Nanobody variants against a DNA binding protein

The target, a DNA binding protein: MTNKKQQNKILLNIYAVLDRPANSFGTPIFLPNEAEAVRTFSRAVNAPNTILGLYPDDFVLCHLGTYDLLLGRFENLSLPKQILAARAVLNSVPVAPAPESEQGGETGEGVESND

The starting nanobody, numbered sequentially along its chain: QVQLQESGGGLVQAGGSLRLSCAASGRTLSDYDTGWFRKAPGKEREFVAAILRGGRRTYYADSVKGRFAFSRDNAKNTVYLQMNSLKPEDTAVYYCVASENVLDFGDPDSASNYWGQGTQVTVSS

Folding the sequences together gives this model.
């Protein structure tokens, strides 16, 4: 009952890439959900000659909060939530198959029925 | 809206040095992720160096580490690429880029990237 306002909300999720050695975040992007964020990040990591793909241990996709399109208001998480590092979505398979494209089984553990 | 103009290219002997400049107008360059890419005949465009917004770290391609130094002069709205110990394989057209988003950095098809016209560097043996 208490979530009737959410059913009428139009929300975007706020994502940014953490630069670990710099301890700073890049320009945020606004997307409907994490799947879109992972897809966008994976494409950028796997593009030719990207910083993200050349330094895959240095960059982490993070969720920062939400933006309500109807109210024009931000709701940030108390801390950025790290989703995955660029290494995890890098498609190069030099010796052992990288599981990023085959990670279907347990990405659902983010189903965090942690309540 | 940011416009970039490279300069400083030329012909140099192997072992020599050049300093490339990229002057920006229309917008403040420190508001962008900035970098250098290069294109040699018969090769794909290659990342050379970058400094991301926030300015804490400079990134380099492995092929230029220890030889090239990227720097920024905010007062002149200009970035520089100091190239030392040049090799014939460094021969290329060097392009400056300013990017609105690291996710698109260096992508020639992305509207988030603003490119200069390029400056030729030729390293003779």

All structures and binding effects described here are computed predictions, not laboratory measurements.

1. Is the p.Leu103Pro variant a stronger binder? The nanobody's Leu103, in CDR3, packs against target Val17, Ile29, Phe41 and Ala44. Prediction: no, far weaker. No reliable pose emerges. Proline probably cannot fill this hydrophobic pocket, and it also constrains the backbone.

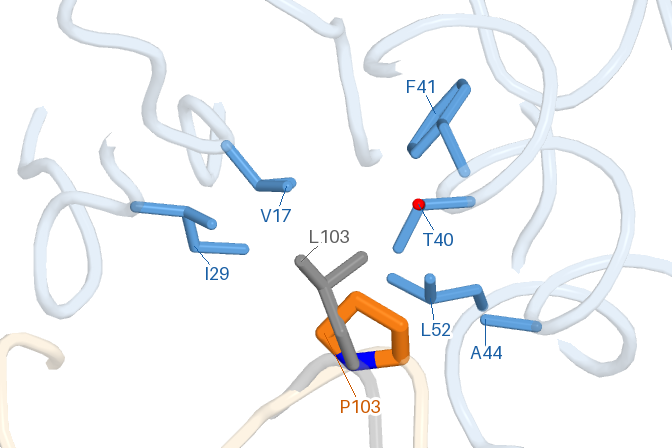
The p.Leu103Pro site by target Val17, Ile29 and Phe41, with the old side chain gray, the new one orange and target residues blue. Only one of the repeated predictions is pictured each time, with dashes for its possible hydrogen bonds; the text goes by what most predictions agree on, which may be fewer bonds.

2. Does p.Arg53Thr impair binding? Arg53, in CDR2, hydrogen bonds to target Thr27. Prediction: no, binding is left about intact. Threonine makes no lasting contact, while binder Val102 now packs against target Leu52. The hydrogen bond seems dispensable, but the starting design remains the baseline.

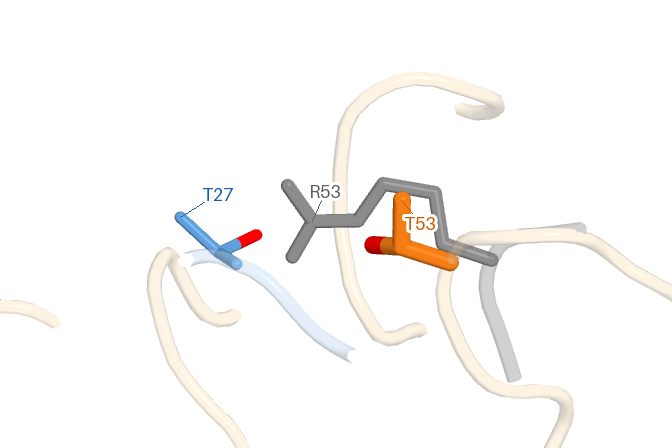
The p.Arg53Thr site with target Thr27.

3. Does p.Arg56Leu enhance affinity over the baseline? Arg56, in CDR2, has no consistent target contact. Prediction: no, affinity is comparable. Leucine reaches target Ala22, and binder Val102 again meets target Leu52, apparently to little effect. Arg56 stays.

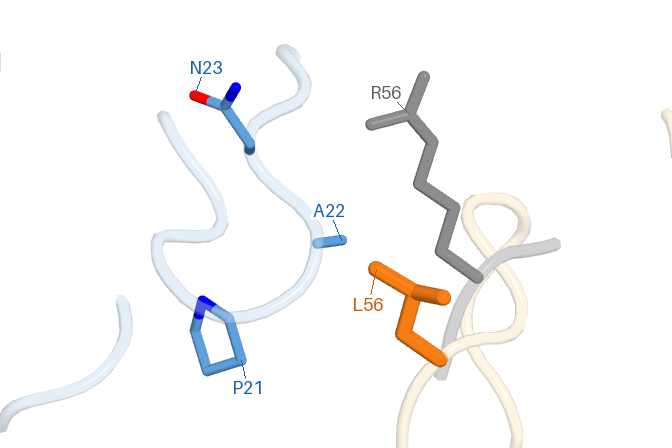
The p.Arg56Leu site with target Pro21, Ala22 and Asn23.

4. How does p.Asn101Asp + p.Leu103Gly stack up against the baseline? In CDR3, Asn101 grazes target Thr27 and Ile29, while Leu103 fills the hydrophobic pocket. Prediction: far behind it. The complex has no dependable pose. Glycine would leave the pocket empty, a plausible cause, though the aspartate may contribute.

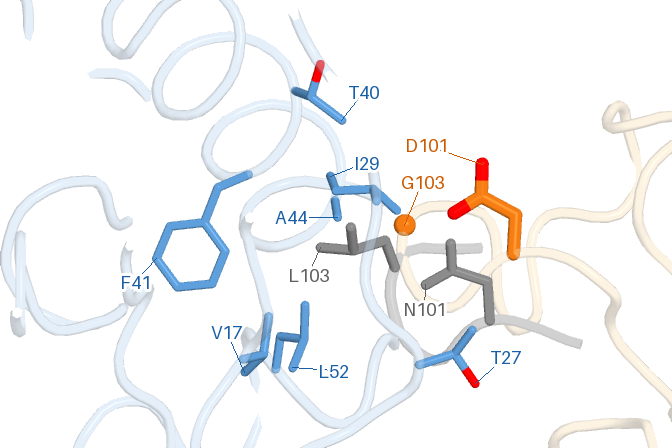
The p.Asn101Asp + p.Leu103Gly sites with target Thr27, Ile29 and Phe41.

5. Could p.Tyr59Arg + p.Val102Ile be a favourable change? Tyr59, in CDR2, hydrogen bonds to target Asp19 and packs against target Ile51, Tyr55 and Phe59. Val102, in CDR3, brushes target Val17 and Leu52. Prediction: yes, favourable, and this becomes the baseline. Arg59 keeps the packing and forms salt bridges with target Asp19 and Asp58, while Ile102 packs against target Val17, Ile51, Leu52 and Phe59. As the pose shifts, binder Leu52 gains packing on target Ile51 and binder Phe105 loses it. Both charge pairing and fuller hydrophobic contact could explain the gain.

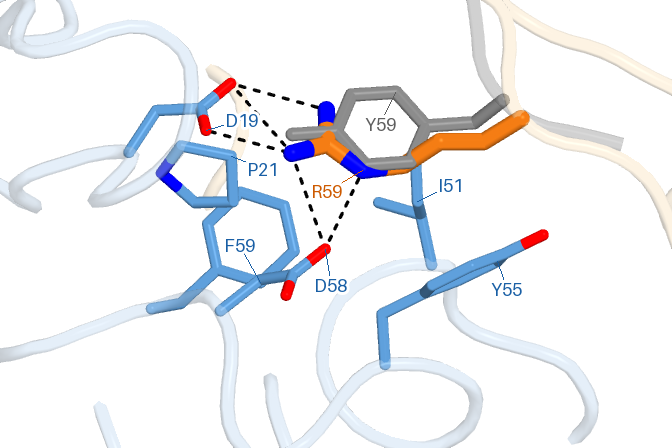
The p.Tyr59Arg site with target Asp19, Tyr55 and Asp58.

6. Is p.Glu100Leu + p.Phe105Met a stronger binder? In CDR3, Glu100 hydrogen bonds through its backbone to target Thr27, and Phe105 now only grazes target Ile51. Prediction: no, it binds about as well. The pose moves and methionine finds no steady partner, but Leu100 keeps the backbone bond, which needs no particular side chain. Neither substitution is kept.

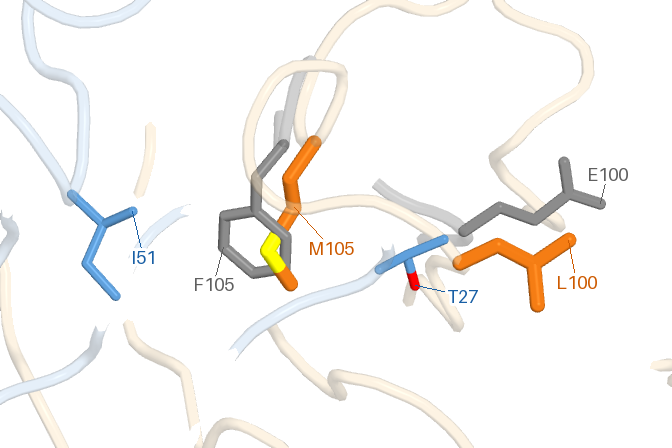
The p.Glu100Leu + p.Phe105Met sites with target Thr27 and Ile51.

7. Does p.Leu52Phe + p.Leu103Phe impair binding? The binder's Leu52, in CDR2, packs against target Ile51 and Phe59, and Leu103 occupies the pocket. Prediction: yes, severely. No convincing pose is found. Both replacements are hydrophobic, so the bulk or shape of one or both rings may be the problem.

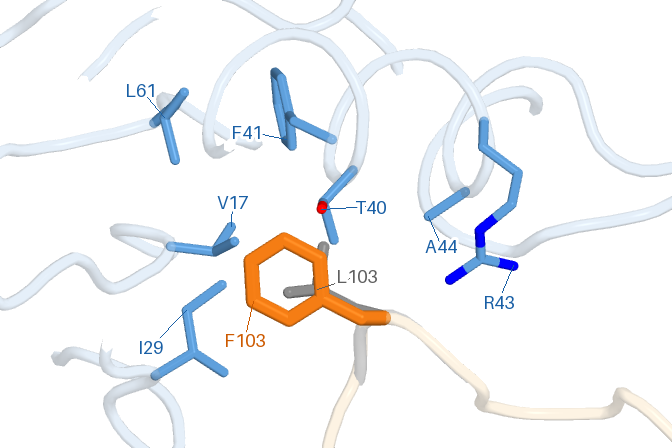
The p.Leu103Phe site with target Val17, Ile29 and Phe41, the variant overlaid on the earlier pose.

8. Does p.Arg59Val + p.Leu103Asp enhance affinity? Arg59 pairs with target Asp19 and Asp58, and Leu103 sits among nonpolar side chains. Prediction: no, affinity is greatly diminished. The pose is again unreliable. Valine cannot form salt bridges, and aspartate would bury a charge in the pocket; either could be costly.

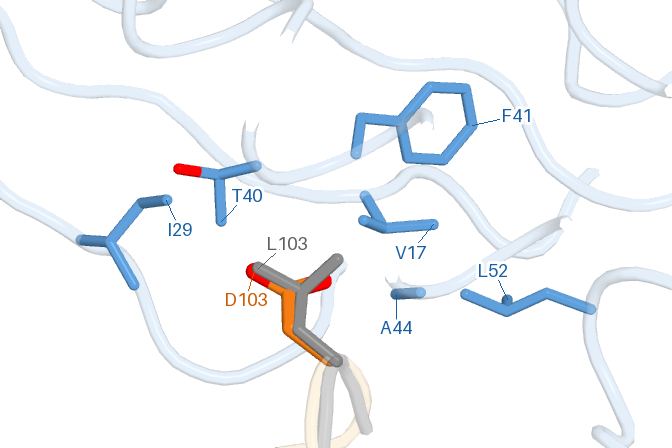
The p.Leu103Asp site with target Val17, Ile29 and Phe41, the variant overlaid on the earlier pose.

9. How does p.Leu52Phe + p.Asp104Trp compare with the baseline? Binder Leu52 touches target Ile51 and Phe59, while Asp104, in CDR3, forms a salt bridge with target Arg43. Prediction: behind it. Phe52 retains only Ile51, and Trp104 trades the salt bridge for packing on target Thr40. In the shifted pose, binder Phe105 gains packing and a backbone hydrogen bond with target Ile51, and framework Phe47 swaps target Asn49 for Tyr55. Binder Arg57 loses target Asp58, and Ile102 loses target Val17. The losses seem to outweigh the gains.

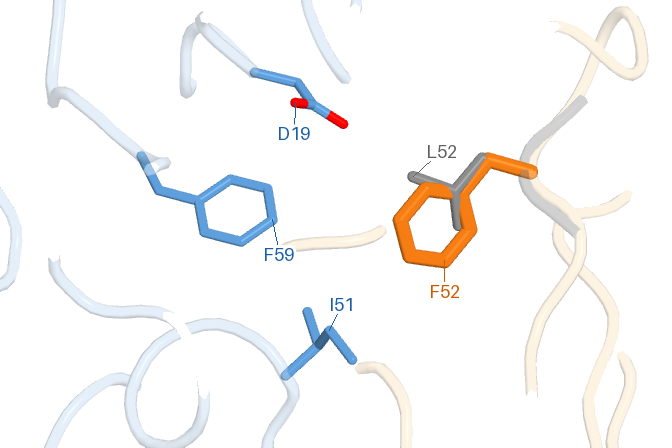
The p.Leu52Phe site with target Asp19, Ile51 and Phe59, the old binder overlaid on the new pose.

10. Would p.Arg57Met + p.Leu103Ala be favourable for binding? Arg57, in CDR2, packs against target Pro21 and pairs with target Asp58, while Leu103 fills the pocket. Prediction: no, strongly unfavourable. Met57 keeps only Pro21, and Ala103 merely skims target Val17, Ala44 and Leu52. The pose shifts, separating binder Phe47 from target Asn49. An underfilled pocket is the likeliest cause, though the substitutions are not tested separately.

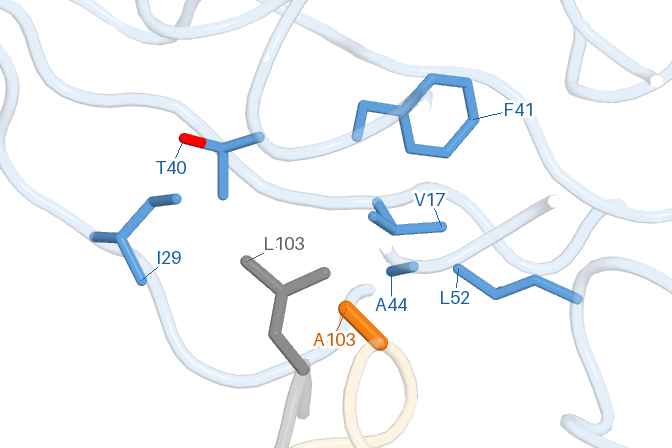
The p.Leu103Ala site with target Val17, Phe41 and Ala44.

11. Is p.Arg59Tyr + p.Asp107Gly a stronger binder? Arg59 bridges the two target aspartates, while Asp107, in CDR3, has no stable target contact. Prediction: no, weaker. Tyrosine keeps the packing but replaces the salt bridges with a hydrogen bond to Asp19, and Gly107 stays out of contact. The pose shifts, with binder Phe105 replacing Ile102 against target Ile51. Lost charge pairing probably matters, although glycine could also loosen the loop.

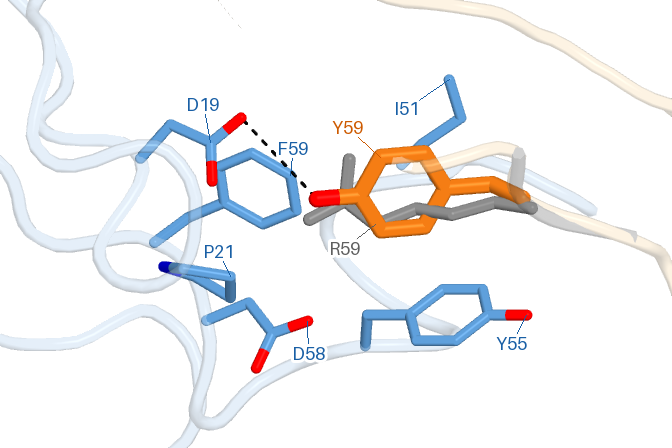
The p.Arg59Tyr site with target Asp19 and Asp58, the old binder overlaid on the new pose.

12. Does p.Glu100Val + p.Phe105Tyr impair binding? Glu100's backbone bonds to target Thr27, and Phe105 lightly touches target Ile51. Prediction: yes, binding is heavily impaired. The pose shifts, yet both interactions survive, so the contacts do not explain the drop.

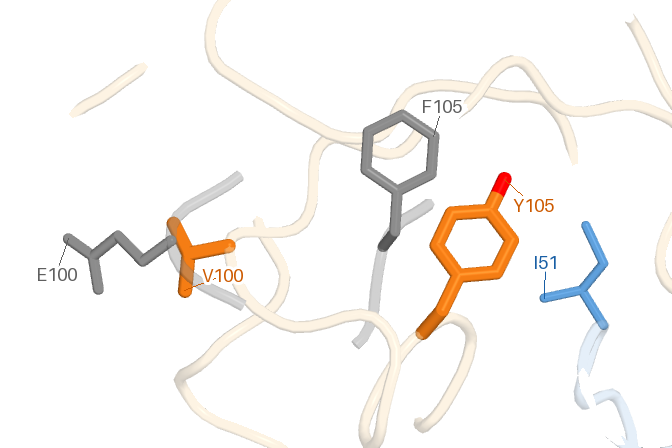
The p.Glu100Val + p.Phe105Tyr sites with target Ile51.

13. Does p.Leu52Asp + p.Arg59Ile enhance affinity? Binder Leu52 rests on target Ile51 and Phe59, and Arg59 pairs with target Asp19 and Asp58. Prediction: no, affinity is diminished. Asp52 lands near the like charge of Asp19, and Ile59 moves onto target Asn49, Thr50, Ile51 and Leu54. In this altered pose, binder Arg57 leaves target Pro21 for Asp19 and Phe59, Arg53 loses target Thr27, and Phe47 loses target Leu54. Repulsion and the loss of Arg59's salt bridges may both contribute.

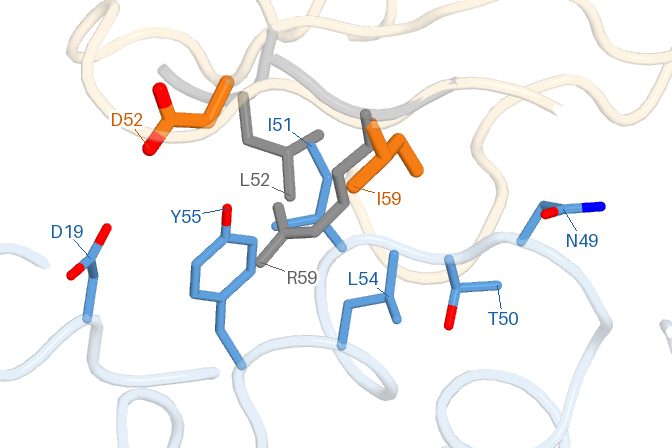
The p.Leu52Asp + p.Arg59Ile sites with target Asp19, Ile51 and Leu54, the old binder overlaid on the new pose.

14. How does p.Arg59Lys stack up against the baseline? Arg59 engages both target aspartates while packing against target Ile51, Tyr55 and Phe59. Prediction: far behind it. Lysine keeps the packing and Asp58 but misses Asp19. The pose shifts, and binder Arg57 loses target Pro21 and Asp58. Positive charge alone appears insufficient: arginine's broad guanidinium group can span two carboxylates more readily than lysine's amine.

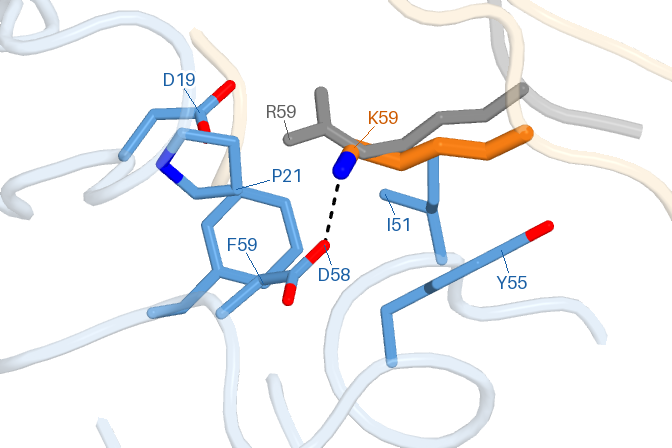
The p.Arg59Lys site with target Asp19, Tyr55 and Asp58.

15. Is p.Asp109Asn a favourable change? Asp109, in CDR3, makes no sustained contact with the target. Prediction: neutral, neither favourable nor harmful. Asparagine makes none either, so this charge probably matters little. The baseline stands.

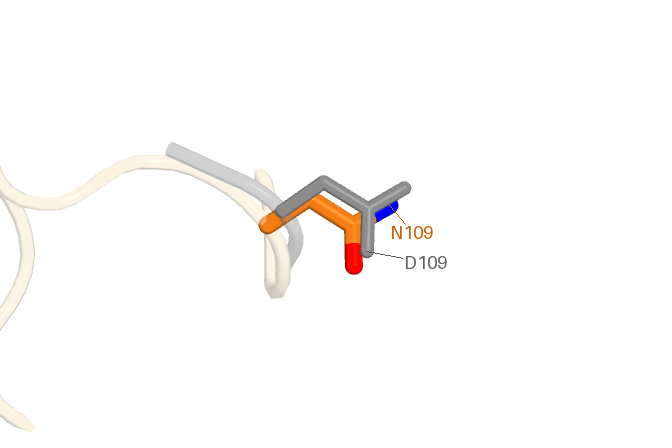
The p.Asp109Asn site, with no target residue near enough to draw.

16. Is p.Leu52Ile + p.Arg57Gln a stronger binder? Binder Leu52 contacts target Ile51 and Phe59, and Arg57 contacts target Pro21 and Asp58. Prediction: no, it binds about as well. In a shifted pose, Ile52 keeps only Ile51 and Gln57 only Pro21, suggesting that Arg57's salt bridge is expendable. The baseline is unchanged.

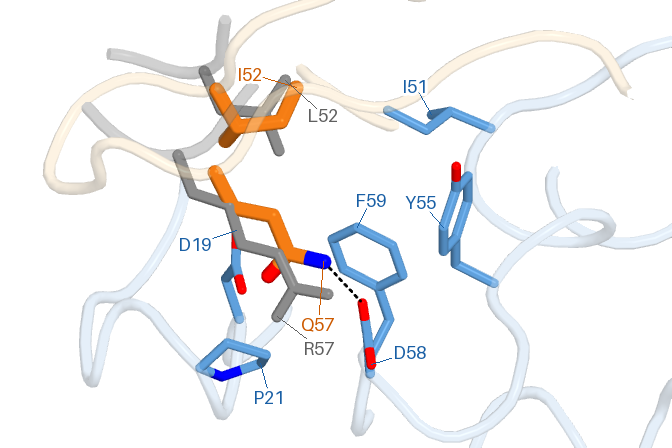
The p.Leu52Ile + p.Arg57Gln sites with target Pro21, Ile51, Asp58 and Phe59.

17. Does p.Arg57Ile impair binding? Arg57 lies against target Pro21 and forms a salt bridge with target Asp58. Prediction: no, it improves binding and becomes the baseline. Isoleucine gives up the salt bridge but packs against both Pro21 and Ala22. A branched hydrophobic side chain seems to suit this nonpolar patch, and Arg59 is still there to pair with Asp58.

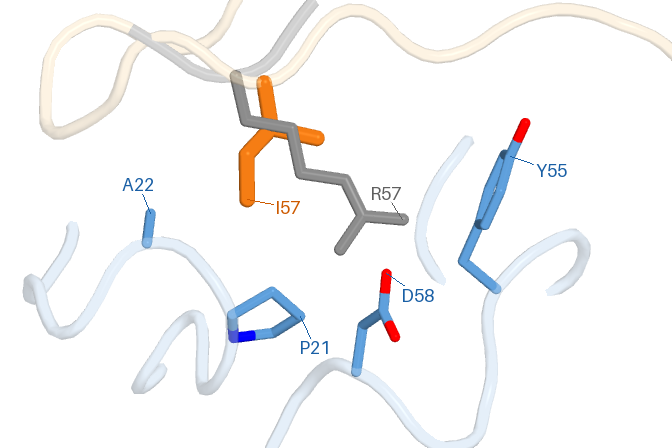
The p.Arg57Ile site with target Pro21, Ala22 and Asp58.

18. Does p.Thr28Ser + p.Leu29Phe enhance affinity? Neither CDR1 residue touches the target consistently. Prediction: no, affinity is comparable. The pose shifts, but the replacements also stay out of contact, which likely explains the lack of effect. Neither is kept.

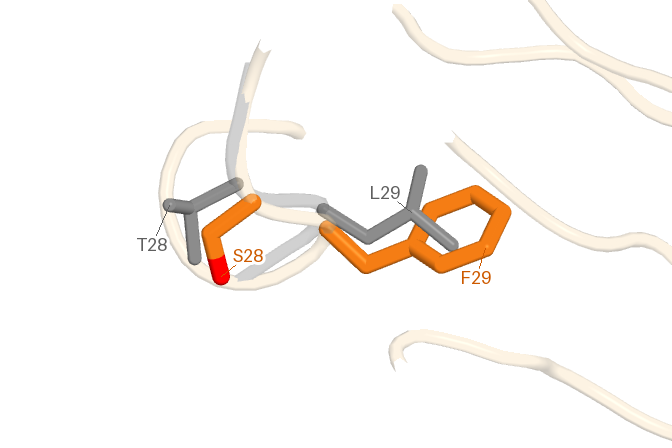
The p.Thr28Ser + p.Leu29Phe sites, with no target residue near enough to draw.

19. How does p.Arg56Asp + p.Asn101Gln compare with the baseline? Arg56 has no steady partner, and Asn101 grazes target Thr27 and Ile29. Prediction: ahead of it, so both are kept. Gln101 hydrogen bonds to the backbone of Thr27, Asp56 makes no lasting contact, and framework Arg45 loses its backbone bond to target Asn49. Glutamine's extra reach may explain the gain, but the charge reversal at 56 could also contribute.

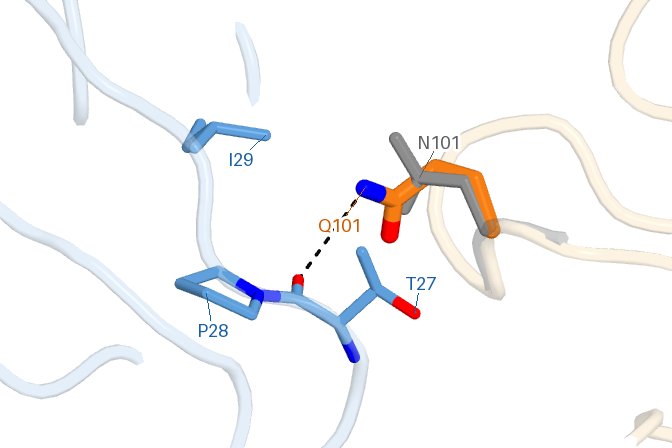
The p.Asn101Gln site with target Thr27, Pro28 and Ile29.

The best design carries p.Arg56Asp + p.Arg57Ile + p.Tyr59Arg + p.Asn101Gln + p.Val102Ile. It has a confidently modelled interface and is predicted to bind far better than the starting nanobody.

Final sequence: QVQLQESGGGLVQAGGSLRLSCAASGRTLSDYDTGWFRKAPGKEREFVAAILRGGDITRYADSVKGRFAFSRDNAKNTVYLQMNSLKPEDTAVYYCVASEQILDFGDPDSASNYWGQGTQVTVSS

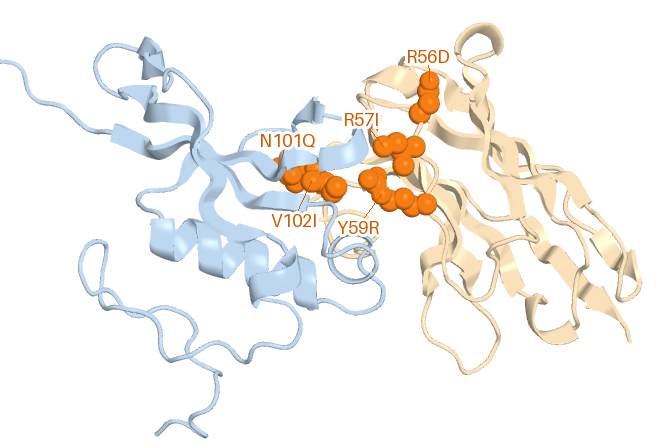
The final complex, with the target pale blue, the binder pale orange and side chains that differ from the start as orange spheres.

For this target, the predictions favour leucine at binder position 103, filling the pocket of target Val17, Ile29, Phe41 and Ala44. Every variant replacing it fares far worse, although only proline is tried alone. They also favour arginine at 59, spanning target Asp19 and Asp58, where even lysine falls well short.

Around these anchors, the preferred side chains are aliphatic: Ile57 on target Pro21 and Ala22, Ile102 on target Val17, Leu52 and Phe59, and binder Leu52 on target Ile51 and Phe59. Gln101 offers a hydrogen bond to target Thr27, though its benefit is not separated from that of Asp56. Framework Phe47 and Tyr60, never varied, add packing and a backbone hydrogen bond, respectively.

The predictions argue against shrinking, enlarging or charging position 103, and against giving up Arg59. With less certainty, since these come only in pairs, they also disfavour phenylalanine or aspartate at binder position 52, and Val100 combined with Tyr105.